Interviewer: The target is a DUF2922 domain-containing protein from Bacillaceae: MAKVLELNFQAQDGTANVSIRNPKEPIDPVQVKAAMEQIIAANVLYSTKGELTGVIGARIIDRNTQEIEL

The starting binder is a nanobody: QVQLQESGGGLVQPGGSLTLSCAASGYTESIISMGWFRQAPGKENEGVAAIRWYTGSTTYADSVKGRFTISRDNAKDTVYLRMNSLKPEDTAIYYCASLTDLGVDDRYDLYWGQGTQVTVSS

Structure prediction before any mutation:
Amino acid sequence: MAKVLELNFQAQDGTANVSIRNPKEPIDPVQVKAAMEQIIAANVLYSTKGELTGVIGARIIDRNTQEIEL
Amino acid sequence: QVQLQESGGGLVQPGGSLTLSCAASGYTESIISMGWFRQAPGKENEGVAAIRWYTGSTTYADSVKGRFTISRDNAKDTVYLRMNSLKPEDTAIYYCASLTDLGVDDRYDLYWGQGTQVTVSS
């Protein structure tokens, strides 16, 4: 089971969506927002849309599949 | 997928120097930047330094400017953090991170290493 934590940032020339695979649980919204603000403040992640300038949002993607025998 | 392996941590005296390295392996052709974060006990993660893969431009936290240098090995997918004039306040677990461009509409993957401990103590 692979969960993905998607972080959606405002950037200078658009937006940037940064995925973290297999994030450590439990996922605390306060800690997620704090981490996103640190990523922006440190200017350590560069996107093709320029520098990250703000937090738009975050979501967890939890994809489950079930095979259907034919 | 990218795997990151940090090395070079240890115990040093104040004023001393260390060089950390981070080797990336796996699907590394899509890496667009690599950098270092650190976490001291009881504190939040702090970005330390980053290098943009294709331009070579660098960024540093104000607290380490002039003391730390990030560099990249041209022949390898490896970055280094040269840390000089170390202070007790630099004591932390240092994590390497990489950002890959998925080539699809502003989407990126972020990978983290396991961390390497740096302790600055007399």

Where do they meet?

Designer: Numbering each chain sequentially, rather than by an antibody scheme, the site covers the target's strand T15 to R21, helix residues Q38, I39 and A42, and loop N43 to K49. The binder's CDR3 pairs with the strand through backbone hydrogen bonds, while CDR2 meets the loop. All structures and binding outcomes here are computed, and none has been tested experimentally.

Interviewer: Is R52W+D106W+L110S predicted to improve on the starting design, our first parent?

Designer: No, it is a large step backward. In the parent, R52 rests against target Y46, D106 forms a salt bridge with target K49, and L110 nestles among target V18, I20 and L45. The variant has no reliable placement. Losing the salt bridge or putting a small polar serine on that hydrophobic patch could each hurt, but their effects cannot be separated.

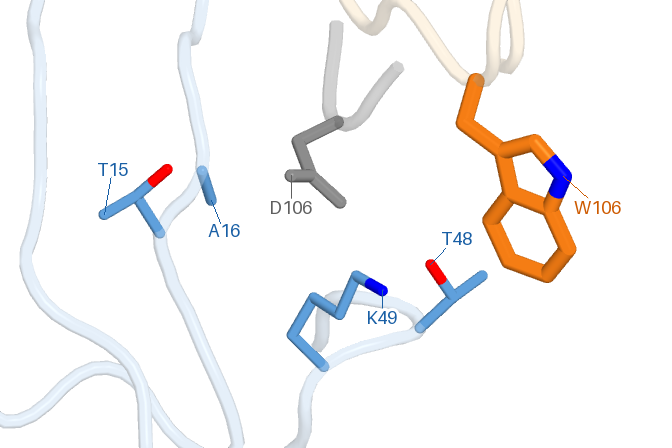
D106W, overlaid on the parent's pose near target T15, A16, T48 and K49, with the old side chain gray, the new one orange and target residues blue. Throughout, dashed lines are the polar contacts of just the one model drawn; a bond that most other predictions lack is treated as absent in the text.

Interviewer: Does S33L weaken or strengthen the predicted association?

Designer: It weakens it. S33, in CDR1, only grazes target Y46, and with leucine the binder's position becomes uncertain. A larger, nonpolar side chain may fit poorly beside the target loop.

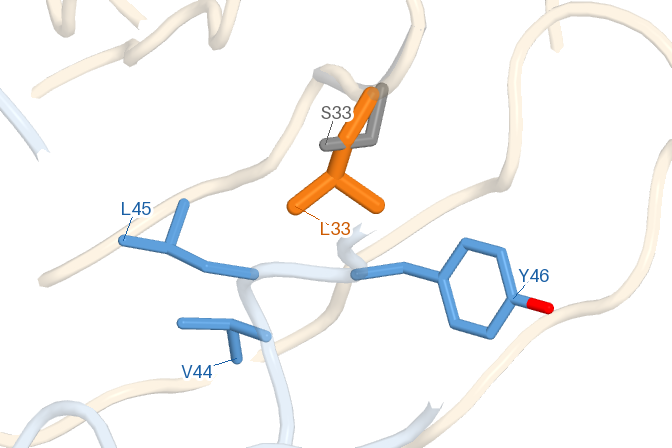
S33L, overlaid on the parent's pose beside target V44, L45 and Y46.

Interviewer: True or false: S33N is expected to outperform the parent.

Designer: True, and it becomes the new parent. Asparagine hydrogen-bonds to the backbone of target Y46. It is about leucine's size, so the difference probably lies in its polar amide, which reaches farther than serine's hydroxyl. In the binder's framework, E44 gains a hydrogen bond and packing with target Q38, while F37 loses contact with target I39.

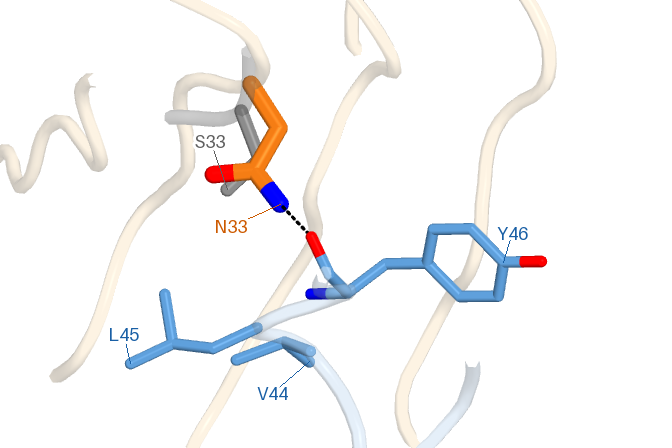
S33N beside target V44, L45 and Y46.

Interviewer: Is I32A+Y108D a predicted improvement?

Designer: No, it is far worse, with no dependable pose. The parent's I32 leans on target S47. Its Y108 lies against target A16, V18 and S47, hydrogen-bonds to T48, and pairs its backbone with N17 and S19. Aspartate would put a charge where that ring sits, a plausible cause, though trimming I32 may contribute.

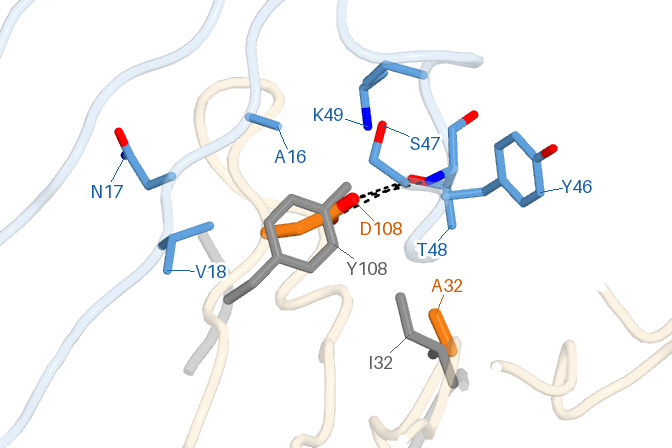
Y108D and I32A with target A16 to V18 and Y46 to K49.

Interviewer: Does A50V+R52Y+Y108F strengthen or weaken modelled binding?

Designer: It weakens it. In the parent's CDR2, A50 touches target V44 and R52 touches target Y46. Valine adds bulk there, while phenylalanine at 108 keeps the ring but lacks the hydroxyl for bonding to target T48. Either could matter, but the variant's geometry is too uncertain to tell.

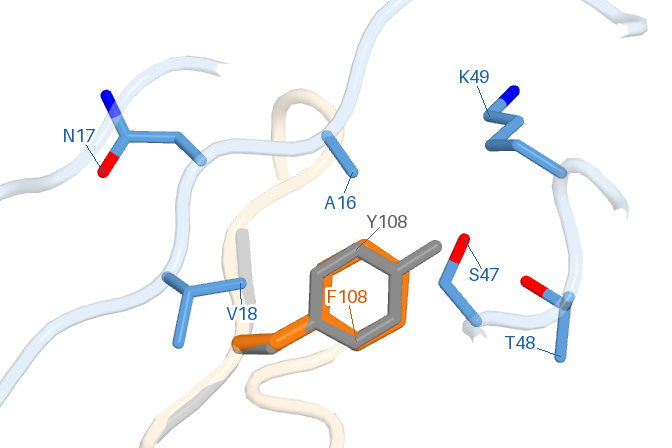
Y108F among target A16 to V18 and S47 to K49.

Interviewer: True or false: N33F+R107H+Y108Q would beat the parent in predicted binding.

Designer: False, it would fall far short, and no clear pose emerges. The edits remove the amide that bonds to target Y46, the arginine that pairs with target E6, and the ring lying between the target's strand and loop. No single loss can take the blame.

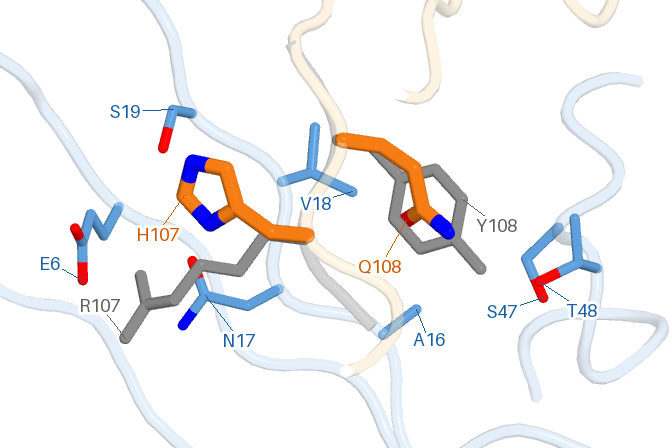
Y108Q and R107H, overlaid on the parent's pose near target E6, A16 to S19, S47 and T48.

Interviewer: Do the predictions make R52W+L110Y an improvement?

Designer: No, a major setback, with no trustworthy placement. Both edits bring in large rings, one by target Y46 and one where leucine fits against target V18, I20 and L45. That patch may be too tight for tyrosine, although R52W, shared with the first trial, could be responsible instead.

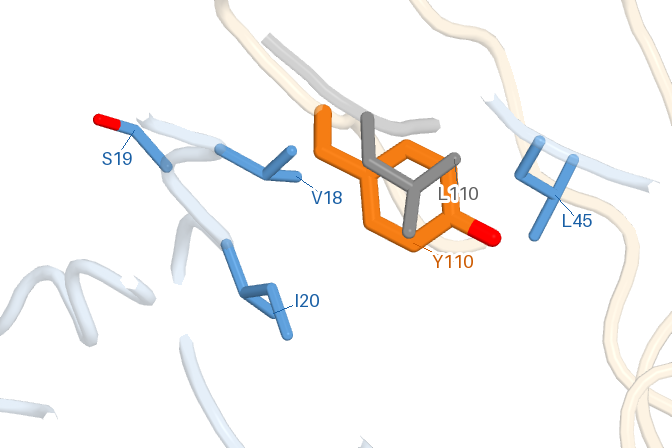
L110Y against target V18, S19, I20 and L45.

Interviewer: Does D106G+R107Y weaken or strengthen the computed association?

Designer: It strengthens it, and both edits carry forward. Glycine keeps the backbone hydrogen bond to target N17, while the binder's D105 takes over the salt bridge with target K49. R107 pairs with target E6 but also sits near the positive target R59; tyrosine gives up both interactions and lies against N17. Binder L99 also gains contact with target L45. Less repulsion and a more adaptable loop may both help.

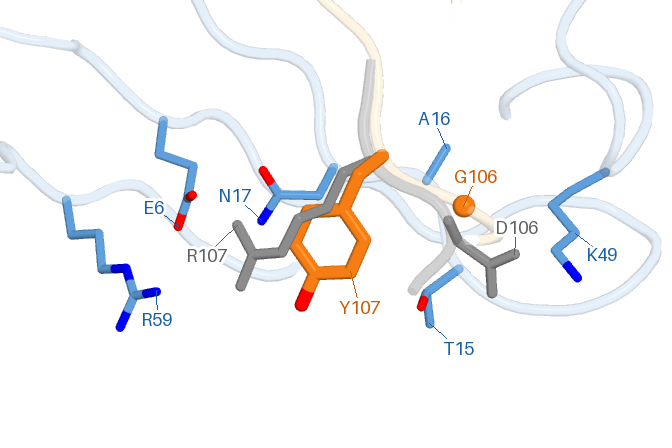
D106G and R107Y with target E6, T15 to N17, K49 and R59.

Interviewer: True or false: I32L+M34T+R52F is predicted to outdo this new parent.

Designer: True, and all three are kept. L32 settles against target T48, which isoleucine only brushes. T34 lightly touches target V44, whereas methionine has no steady contact. F52 loses arginine's hydrogen bond to target Y46 but still packs there, and binder L99 now reaches Y46 too. Together they suggest a snugger fit around the target loop.

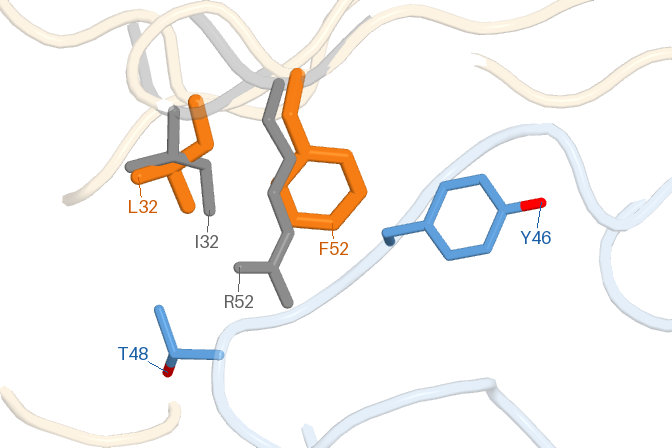
I32L and R52F beside target Y46 and T48.

Interviewer: Is A97G+L110G expected to be an improvement?

Designer: No, it is much worse and cannot be placed reliably. The parent's A97 only skims target L45, whereas L110 covers the hydrophobic patch. Glycine at 110 would leave that patch bare, and two added glycines may also loosen CDR3.

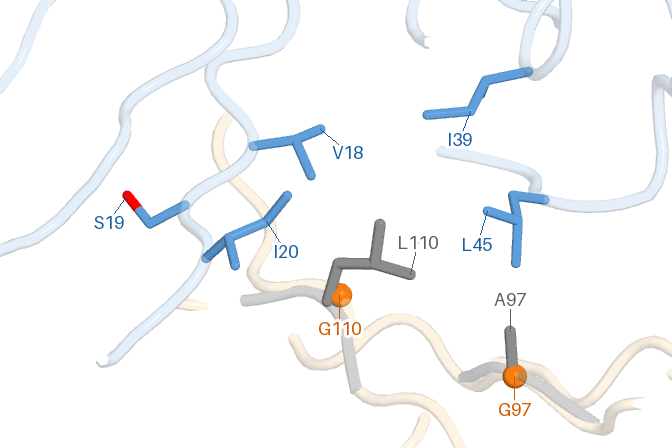
L110G and A97G, overlaid on the parent's pose near target V18 to I20, I39 and L45.

Interviewer: Does G35F+T59L+Y107W tighten or loosen predicted binding?

Designer: It loosens it greatly. In the parent, G35 just reaches target V44, T59 hydrogen-bonds to target Y46, and Y107 rests on target N17. Leucine cannot make that side-chain bond, and the larger residues at 35 and 107 may crowd the interface. Without a credible pose, these remain inferences.

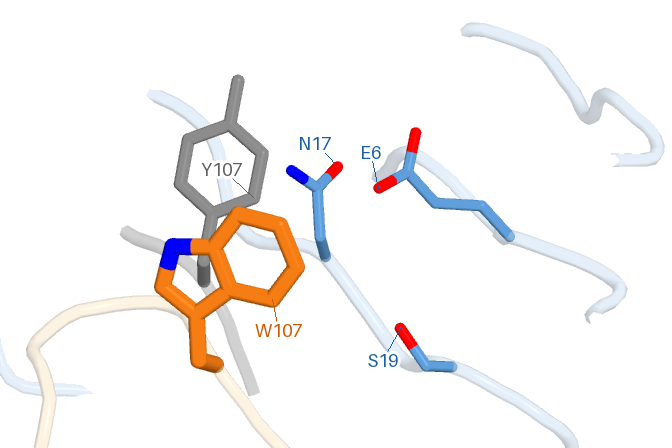
Y107W near target E6, N17 and S19.

Interviewer: True or false: G106Y+D109H+L110N is modelled to bind better than the parent.

Designer: False, it fares far worse, and its pose is unresolved. Tyrosine adds bulk where G106 pairs with target N17, histidine removes the negative charge facing target R21, and asparagine puts a polar amide against the hydrophobic patch. Any of these could unsettle the strand pairing.

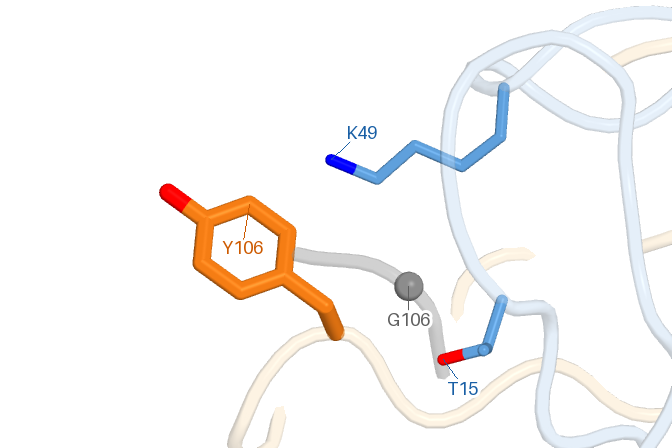
G106Y, overlaid on the parent's pose near target T15 and K49.

Interviewer: Is L32K+G106K+Y108F predicted to be a step forward?

Designer: No, a long step back, with no convincing placement. The parent's L32 touches target T48 and its G106 bonds to target N17. Lysines there would bring positive charge toward target K49, possibly repelling it. The Y108 hydroxyl is lost again too, but alongside other edits, so its own worth stays uncertain.

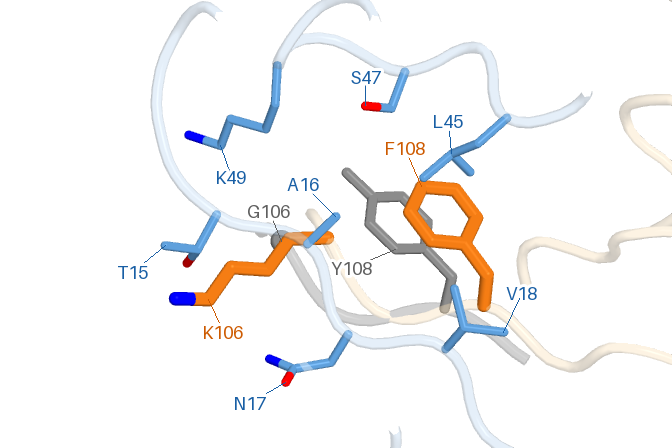
Y108F and G106K with target T15 to V18, L45, S47 and K49.

Interviewer: Does S98Q strengthen or weaken the modelled association?

Designer: It weakens it. S98, in CDR3, lightly touches target L45, while glutamine finds no steady partner. The neighbouring binder L99 also loses its packing against target L45 and Y46, so a small residue at 98 may help by keeping L99 in position.

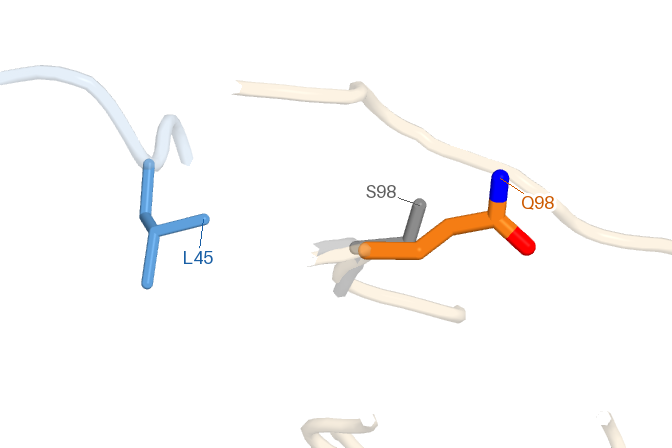
S98Q beside target L45.

Interviewer: True or false: Y108T is expected to outperform the parent.

Designer: False, it underperforms by a wide margin and has no settled pose. This trial isolates position 108. Threonine has a hydroxyl, but is presumably too short to cover target A16, V18 and S47 and reach T48 as tyrosine does.

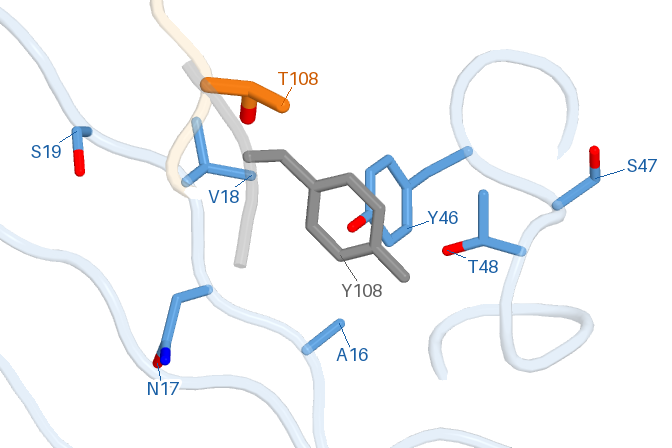
Y108T among target A16 to S19 and Y46 to T48.

Interviewer: Does A50V+D109H improve on the parent in the predictions?

Designer: No, it is far poorer, and its placement is unclear. The parent's A50 fits against target V44 and Y46, where valine may be too bulky, and D109 forms the salt bridge with target R21. Each edit also appears in an earlier losing combination, but neither is tested alone.

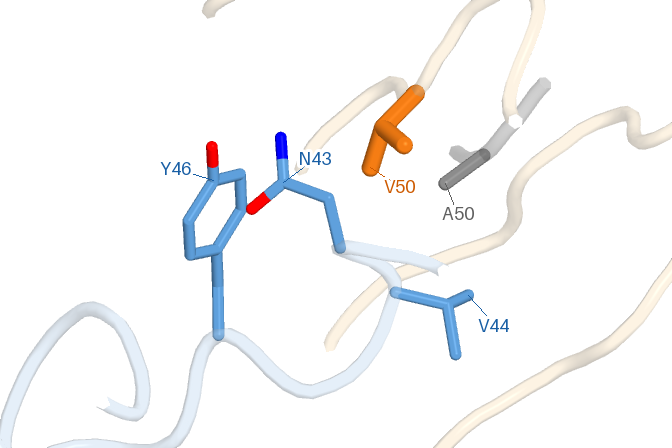
A50V near target N43, V44 and Y46.

Interviewer: Does G35V weaken or strengthen predicted binding?

Designer: It weakens it sharply. Valine at this CDR1 position packs against target V44 and L45, where glycine only brushes V44, but binder L99 loses contact with target Y46. The added bulk may displace the target loop, though the contacts alone do not explain so large a drop.

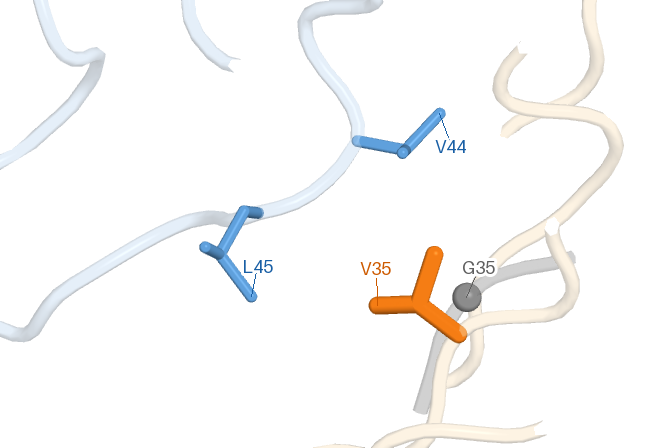
G35V against target V44 and L45.

Interviewer: Which design comes out best overall?

Designer: The one carrying I32L+S33N+M34T+R52F+D106G+R107Y: QVQLQESGGGLVQPGGSLTLSCAASGYTESILNTGWFRQAPGKENEGVAAIFWYTGSTTYADSVKGRFTISRDNAKDTVYLRMNSLKPEDTAIYYCASLTDLGVDGYYDLYWGQGTQVTVSS

It is predicted to bind far better than the starting design, with moderate confidence in its modelled interface.

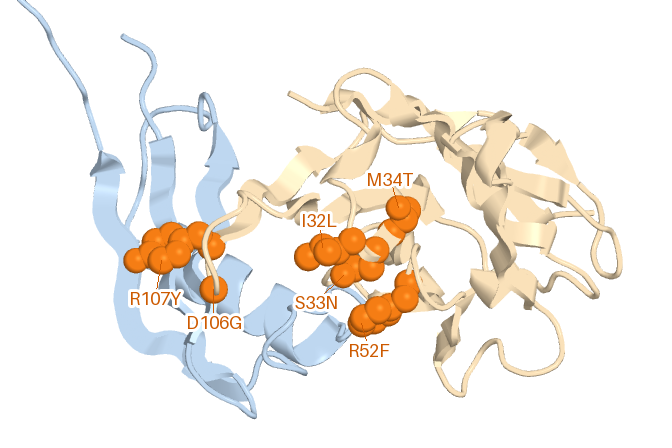
The final complex, with the target pale blue, the binder pale orange and side chains that differ from the start as orange spheres.

Interviewer: What does this target want from a binder?

Designer: The predictions favor a CDR3 whose backbone pairs with target N17 and S19. The clearest side-chain preference there is tyrosine at binder position 108, spanning the target's strand and loop. Evidence from combined edits also supports leucine at 110 on the hydrophobic patch, an acid at 109 facing target R21, and glycine and tyrosine at 106 and 107, with D105 meeting target K49.

Around target Y46 and its loop, they favor a hydrogen-bonding asparagine at binder position 33, accompanied by packing from L32, A50, F52 and L99 and a hydrogen bond from T59. They argue against leucine at 33, larger side chains at 35 or 98, and a short one at 108. Every combination that replaces L110 also fares badly, so that leucine is best kept.